# A nanobody against a Vibrio OmpA family protein

The surface this nanobody covers is largely helical. On the target, an OmpA family protein from Vibrio or possibly one domain of it, the site spans the face of one helix and the end of another, where exposed backbone lies among leucines and charged side chains.

Target sequence: MQDEKIEKVEATNATESCTFDKNSMSLVLHYDTNEHYLTNVHKQAISKYLELVNEDKRILVEGHTDDVGSQAYNKSLSLRRASTASKYLKKDLGLGNRIVEKAFGESAPICKVNENKLSGCNRRVVLTIE

Starting nanobody: QVQLVETGGGSVQAGDSLTLSCAASERIDSFYMQGWYRQVPGKEREPVAALLYRLRITNYADSVEGRFTISRDNAKNTMYLRMSSLKPEDTAVYYCAALRLRDGEDPERYWGQGTQVTVSS

The two are predicted to dock like this:
Amino acid sequence: MQDEKIEKVEATNATESCTFDKNSMSLVLHYDTNEHYLTNVHKQAISKYLELVNEDKRILVEGHTDDVGSQAYNKSLSLRRASTASKYLKKDLGLGNRIVEKAFGESAPICKVNENKLSGCNRRVVLTIE
Amino acid sequence: QVQLVETGGGSVQAGDSLTLSCAASERIDSFYMQGWYRQVPGKEREPVAALLYRLRITNYADSVEGRFTISRDNAKNTMYLRMSSLKPEDTAVYYCAALRLRDGEDPERYWGQGTQVTVSS
């Protein structure tokens, strides 16, 4: 079950910066190695995602990494990813009190690293309306 | 280019009310987000209240919740911030802001010139 979901997400385009996960109704923002800043493509995707889910609810922001590097480094990187995305939502969109931030480091992969080297599928921020 | 013009700032006593207005040169329901920000010298500009029309979201900073109310009049292309129970800590320059999204373009943010609100104890 986890492997089937991982393979399904891995089928996305390797150059794709954002994907929508229909199973969880979540927006997935993909990052290059060691990157943690939002691109304009990420910002457009966030804005469109929020239009589709126009409820007065909280927004969960999860940071994730691949498994390259130490667990401590990856925890810190995942926090930086979640933090920069959360800051955009809080400051630029004015949604501060609705944002719940979590950082997972490498502990919650959706793709096996050896199988998905092109897409960077685990290097991500996941936004979910709760 | 979109123009945002704030009016209504001034000096008041703690406990007083003020209403700020932000007139836009275009229909305000064409913006993805419109809101109020404030800035105290030496600090970053911070959000105070936000309207995201299509999402039906109205959001407030914790420090103003229950005291400030954002609203709009689409016929006048004007957004308002009603500030009641004002505190000296509310002293700042208040800015009207908007964010526009258009297909195939980068998001565009617009700012007004700012209006000073001063609250004396």

Residues are numbered sequentially along each chain, not by an antibody scheme. One half of the target site runs from Asn40 to Glu51, and the other centers on Lys91 to Arg98. The structures and binding effects described here, however plausible, are computed rather than measured. Each mutant is made from and compared with the parent, the best design so far.

## 1. Arg109Val

Against the parent, Arg109Val is predicted to give a far poorer binder. In CDR3, Arg109 lies against target Asp92 and hydrogen-bonds to its backbone. The mutant cannot be placed reliably, but valine presumably lacks both the reach and the donor groups for this role.

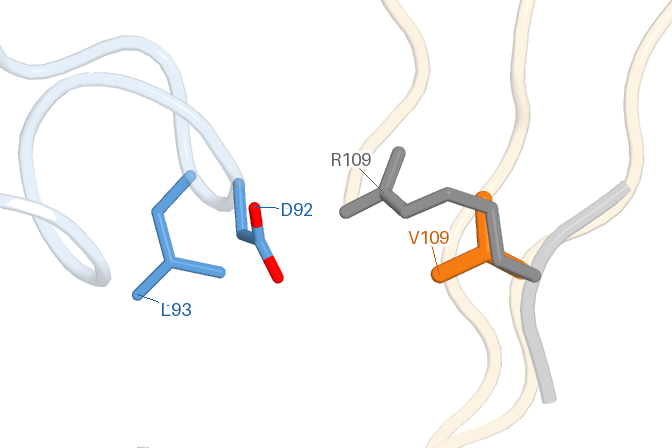
Arg109Val overlaid on the parent's pose, with the old side chain gray, the new one orange, and target Asp92 and Leu93 blue. In every panel, a dashed line is a polar contact in that particular model; the text follows the consensus of the predictions, so the two can differ.

## 2. Asn59Met

Computationally, Asn59Met binds much less favorably than the parent. Asn59 in CDR2 hydrogen-bonds to target Asn97, Arg98 and the Gly94 backbone, while resting against Leu95 and Arg98. No dependable pose emerges with methionine, whose thioether probably cannot replace the amide in this network.

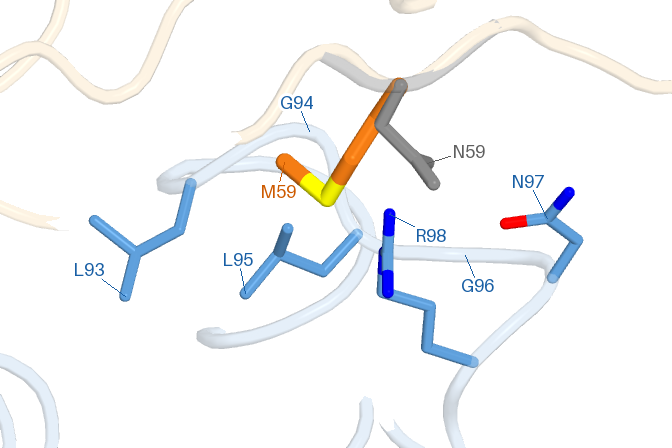
Asn59Met overlaid on the parent's pose, beside target Leu93 through Arg98.

## 3. Tyr32Val

Tyr32Val weakens the predicted interaction. Tyr32 in CDR1 contacts target Ser47 and Leu93 and hydrogen-bonds to the Ser47 backbone. The mutant's placement is uncertain, though valine may be too small to cover the same surface.

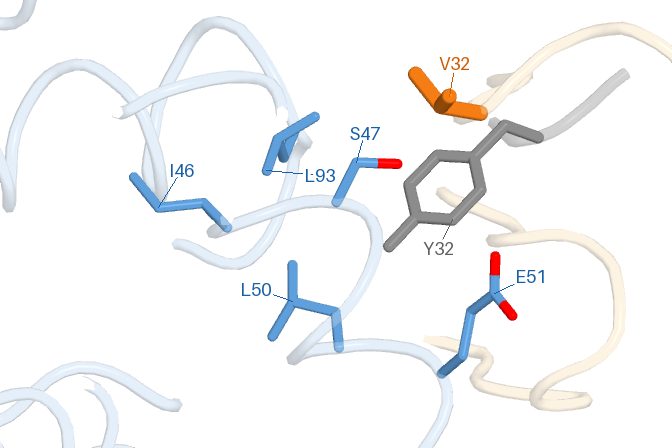
Tyr32Val beside target Ser47, Leu50 and Leu93.

## 4. Tyr32Phe

Relative to the parent, Tyr32Phe makes the modelled interaction stronger. Phenylalanine gives up the hydrogen bond but still rests on target Ser47 and Leu93, and binder Arg109 gains a salt bridge to target Asp92. Together with the valine result, this suggests that the ring matters more than the hydroxyl. Tyr32Phe is carried forward.

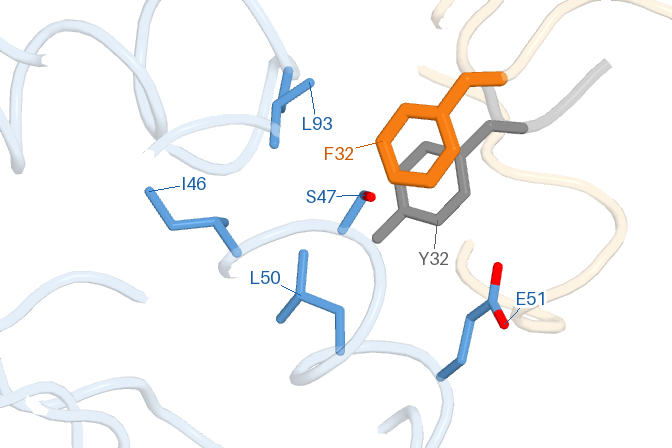
Tyr32Phe beside target Ser47, Leu50 and Leu93.

## 5. Leu55Arg

With Leu55Arg, the nanobody is expected to rank below the parent. Leu55 in CDR2 lies against target Leu50 and Glu51. Arginine keeps the Glu51 contact and hydrogen-bonds to that residue's backbone, but leaves Leu50. Elsewhere, binder Arg54 gains packing and a salt bridge with target Glu51, while binder Arg109 loses its bridge to target Asp92. The new polar contacts apparently do not repay the lost nonpolar one.

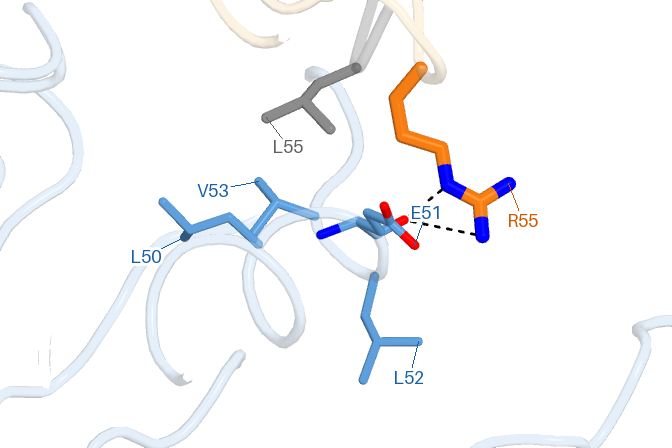
Leu55Arg beside target Leu50 and Glu51.

## 6. Arg109Phe

Arg109Phe is probably a much worse binder, by prediction. The parent's arginine meets target Asp92 through packing, a backbone hydrogen bond and a salt bridge, whereas the mutant finds no convincing pose. Bulk alone seems no substitute for a guanidinium group.

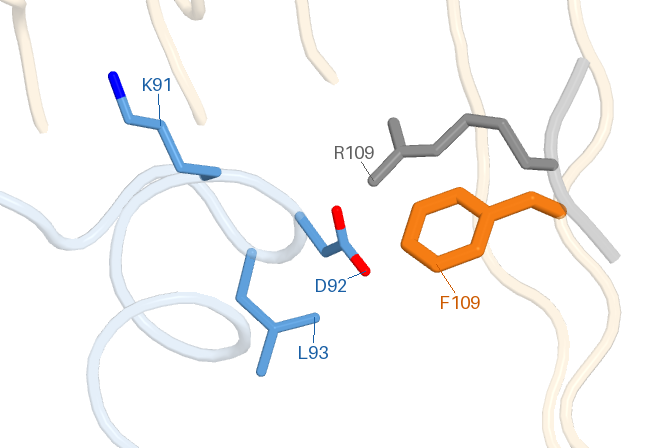
Arg109Phe beside target Lys91, Asp92 and Leu93.

## 7. Met33Leu + Ile57Leu

Met33Leu + Ile57Leu is predicted to leave the nanobody a far poorer binder. Met33 in CDR1 sits against target Leu93, while Ile57 in CDR2 only grazes target Leu95 and Arg98. Branching at position 33 could spoil the fit, but with two changes and no trustworthy pose, neither can be assigned the loss.

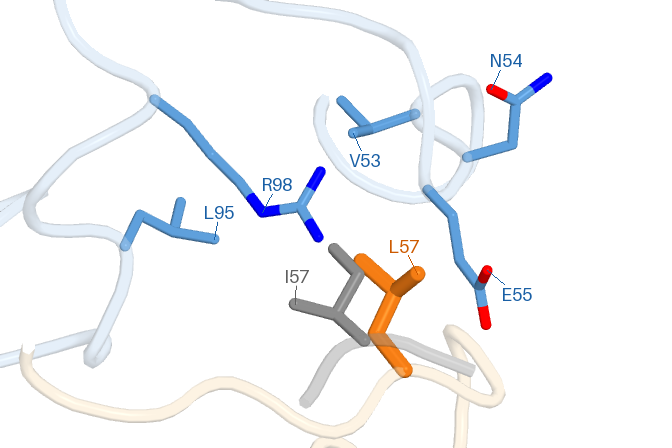
Ile57Leu, from this pair, near target Leu95 and Arg98.

## 8. Asn59Trp + Asp106Tyr

In the computation, Asn59Trp + Asp106Tyr compares very unfavorably with the parent. Binder Asn59 hydrogen-bonds to target Gly94, Asn97 and Arg98, and Asp106 in CDR3 to target Asn40. Large rings plausibly disrupt both polar sites, although the mutant's position is unresolved and the pair does not separate their effects.

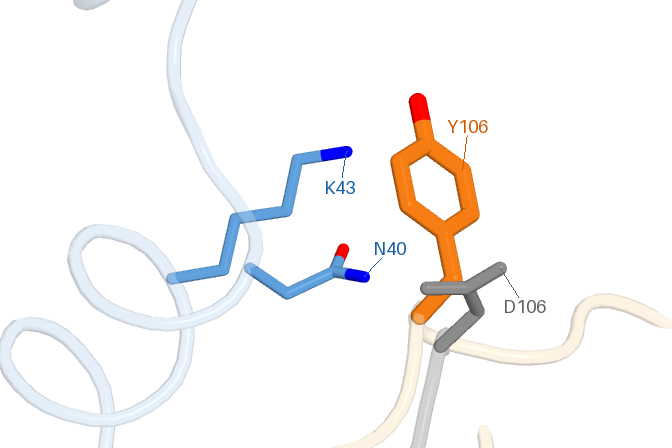
Asp106Tyr overlaid on the parent's pose, beside target Asn40 and Lys43.

## 9. Ile57Leu + Pro107Val

Ile57Leu + Pro107Val strengthens the predicted interaction. Like isoleucine, Leu57 merely brushes target Leu95 and Arg98, and Val107 in CDR3 leans on target Lys43 as proline does. These contacts do not explain the gain, and neither mutation can be credited alone. Both pass into the new parent.

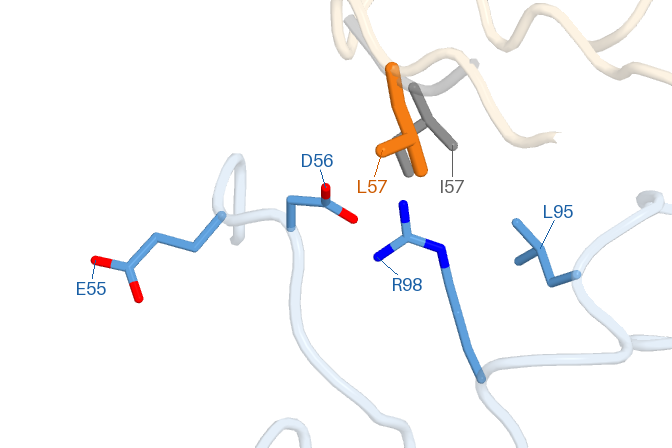
Ile57Leu near target Asp56, Leu95 and Arg98.

## 10. Leu55Arg

Relative to the new parent, Leu55Arg again makes the computed interaction weaker. Arginine once more trades contact with target Leu50 for a hydrogen bond to the Glu51 backbone, and this time the backbone of binder Glu105 gains a bond to target Asn40. The repetition supports a preference for nonpolar contact at position 55.

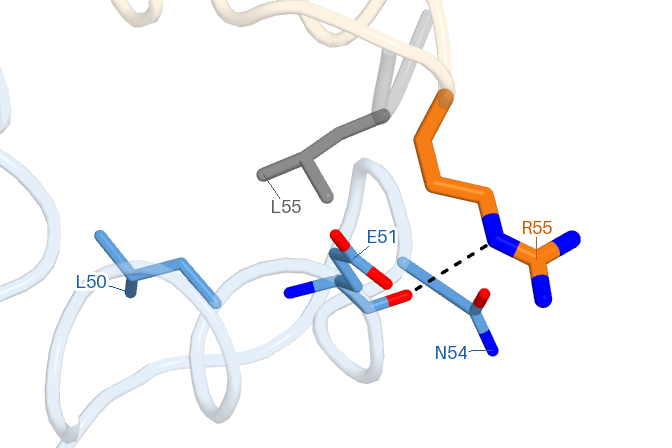
Leu55Arg beside target Leu50, Glu51 and Asn54.

## 11. Arg109Asn

With Arg109Asn, predicted binding falls below the parent's. Asparagine makes no lasting target contact, so all of arginine's interactions with target Asp92 disappear. Binder Arg56 also approaches the like-charged target Lys5, while the backbone of binder Glu105 gains a hydrogen bond to target Gln44. Taken together, valine, phenylalanine and asparagine suggest that position 109 needs length and positive charge.

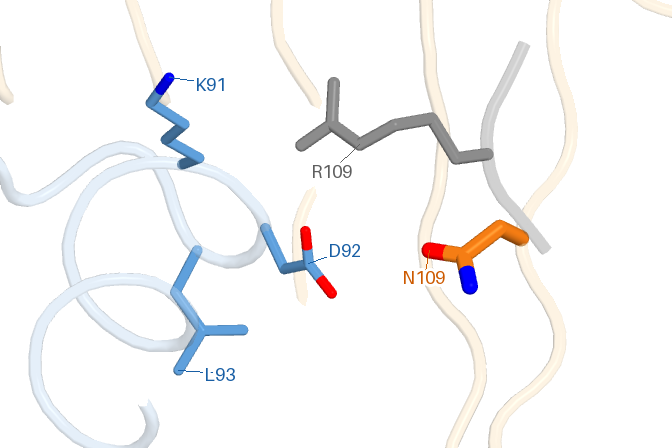
Arg109Asn beside target Lys91, Asp92 and Leu93.

## 12. Asp103Glu + Glu105Phe

The prediction marks Asp103Glu + Glu105Phe as a much worse binder. Both CDR3 residues only skim the target in the parent, Asp103 at Gln44 and Glu105 at Asn40 and Gln44. The mutant has no reliable pose, and such light contacts leave the large loss unexplained.

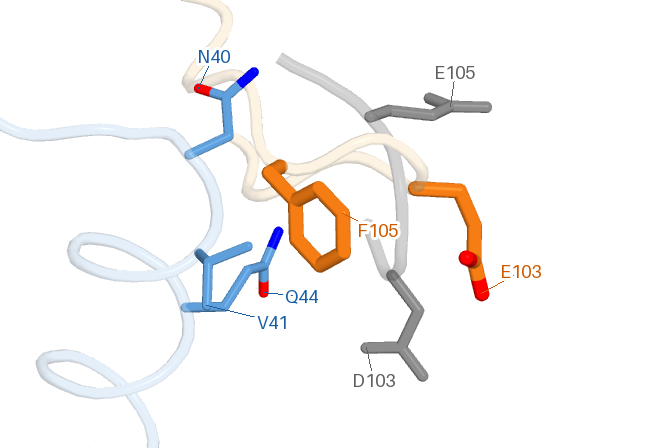
Asp103Glu + Glu105Phe overlaid on the parent's pose, beside target Asn40, Val41 and Gln44.

## 13. Asn59Trp

Against the parent, Asn59Trp alone is predicted to give a far poorer binder. It removes the amide that bonds to target Gly94, Asn97 and Arg98, and the complex can no longer be modelled with confidence. As with methionine, a larger, mostly nonpolar side chain appears ill suited to this site.

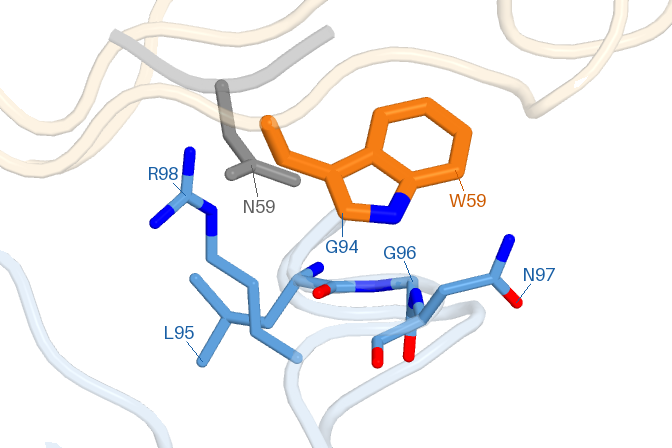
Asn59Trp beside target Gly94 through Arg98.

## 14. Leu52Tyr

Computationally, Leu52Tyr binds less favorably than the parent. Leu52 in CDR2 makes only glancing contact with target Leu50, Leu93 and Leu95. Tyrosine presses against the latter two and hydrogen-bonds to the target backbone at Leu93 and Gly94. Binder Leu101 and Glu105 gain contacts with target Ser47 and Gln44, respectively, but binder Ala50 loses its contact with target Gly94. The larger ring may win its bonds at the expense of the neighboring fit.

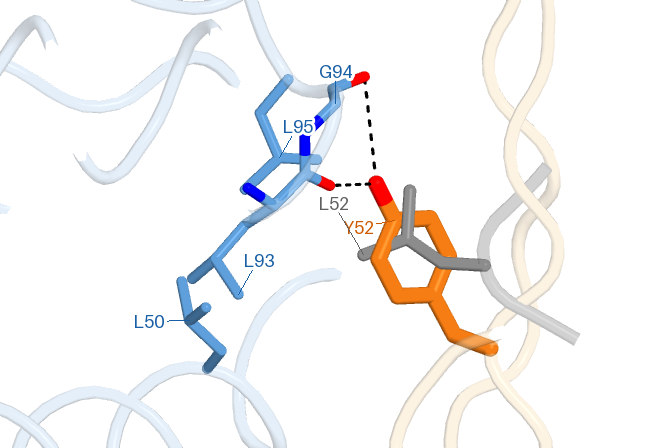
Leu52Tyr beside target Leu50, Leu93, Gly94 and Leu95.

## 15. Arg102Leu

Arg102Leu weakens the modelled interaction. This CDR3 position hydrogen-bonds to target Gln44 through its backbone with either side chain, but neighboring Leu101 loses contact with Gln44. The effect may be indirect, acting through the shape of the loop.

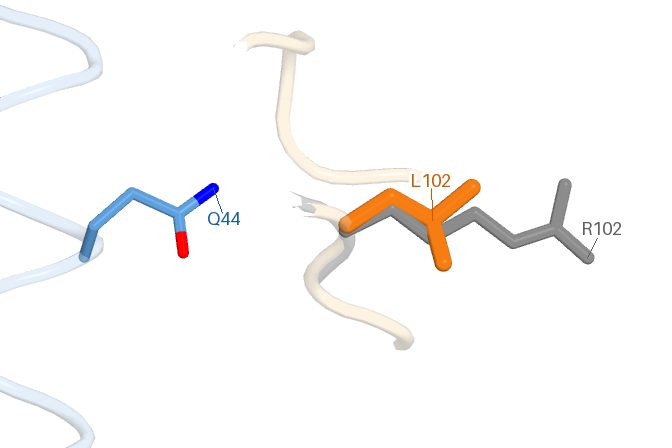
Arg102Leu beside target Gln44.

## 16. Asp106Tyr

Relative to the parent, Asp106Tyr alone makes the predicted interaction far weaker. Aspartate touches and hydrogen-bonds to target Asn40, whereas tyrosine scarcely reaches target Gln44 and Ser47, and the nanobody shifts. Binder Leu52 gains contact with target Gly94 and Leu95, and binder Arg54 bonds to the backbone of target Leu50. However, binder Phe32 and Met33 both leave target Leu93, and Phe32 also leaves Ser47. Asp106 thus seems to help keep the whole interface in register.

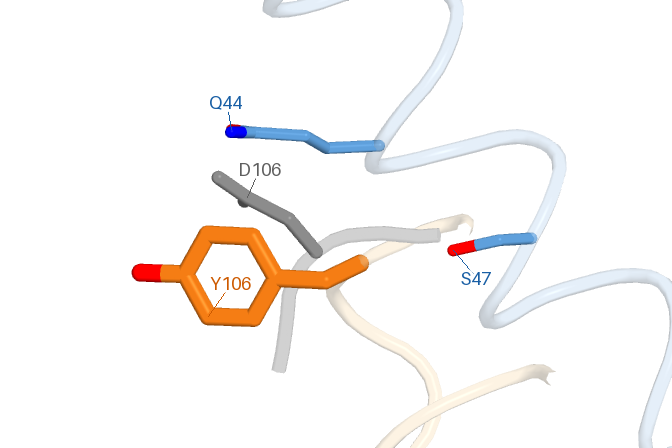
Asp106Tyr, with the parent overlaid on the mutant's pose, beside target Gln44 and Ser47.

## 17. Leu52Asn

With Leu52Asn, the nanobody is expected to rank far below the parent. The original leucine sits loosely among target Leu50, Leu93 and Leu95, and the mutant has no well-defined pose. An amide may be costly to bury there. With the tyrosine result, this points to a medium-sized, nonpolar side chain.

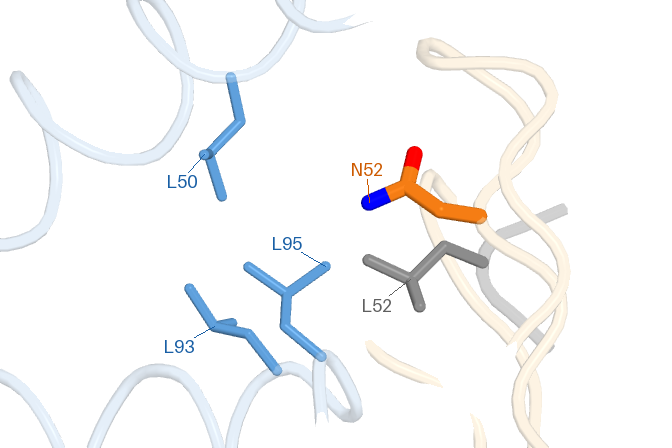
Leu52Asn beside target Leu50, Leu93 and Leu95.

## 18. Leu101Val

Leu101Val is probably a better binder, according to the computation. This CDR3 side chain moves from target Gln44 to Ser47. Binder Phe32 gains contact with target Glu51, binder Asp103 forms a salt bridge with target Lys48, and the backbone of binder Glu105 hydrogen-bonds to target Gln44. The shorter side chain may let the loop settle closer to the helix. The mutation is kept.

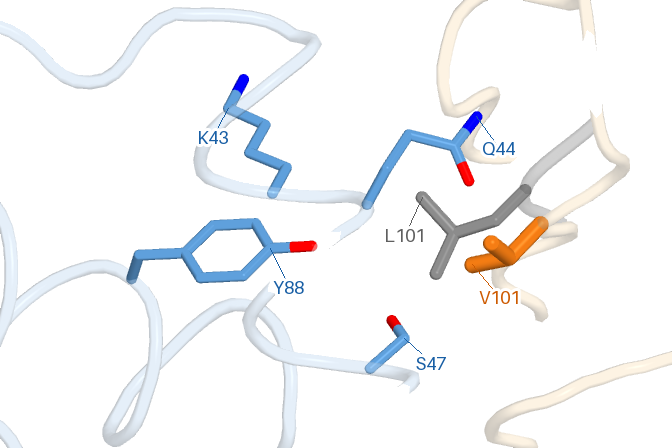
Leu101Val beside target Lys43, Gln44, Ser47 and Tyr88.

## What the target asks of a binder

The best design carries Tyr32Phe + Ile57Leu + Leu101Val + Pro107Val. It is predicted to bind far better than the starting nanobody, with moderate confidence in the modelled interface.

Final sequence: QVQLVETGGGSVQAGDSLTLSCAASERIDSFFMQGWYRQVPGKEREPVAALLYRLRLTNYADSVEGRFTISRDNAKNTMYLRMSSLKPEDTAVYYCAALRVRDGEDVERYWGQGTQVTVSS

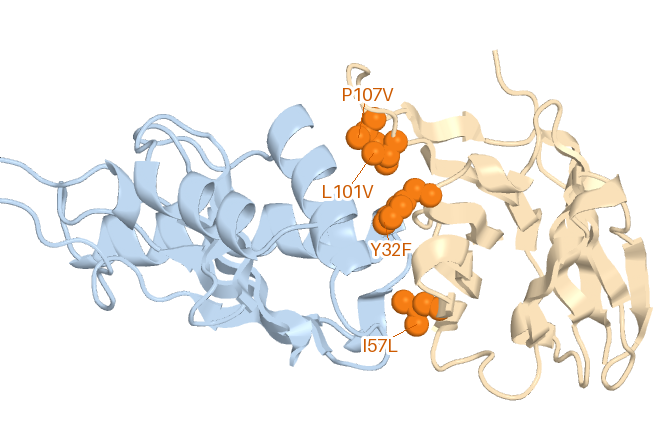
The final complex, with the target pale blue, the binder pale orange and the side chains that differ from the start as orange spheres.

The predictions favor nonpolar side chains around target Ser47, Leu50 and Leu93: phenylalanine at binder position 32, leucines at 52 and 55, and a compact valine at 101. Binder Met33, Leu57 and Val107 belong to the preferred design, but the evidence for them comes only from paired mutations.

Around this center, they favor three polar anchors on the binder: the small amide of Asn59 for target Gly94, Asn97 and Arg98, the short Asp106 beside target Asn40, and the long, cationic Arg109 against target Asp92. The last two show only packing in the final model, yet every replacement tried lowers predicted binding.

The changes to avoid are bulky side chains at binder positions 59 and 106, replacement of Arg109, leucine at 102, loss of the ring at 32, and polar groups at 52 or 55. On this surface, an added hydrogen bond does not by itself improve predicted binding, and one can be given up when the nonpolar fit is preserved.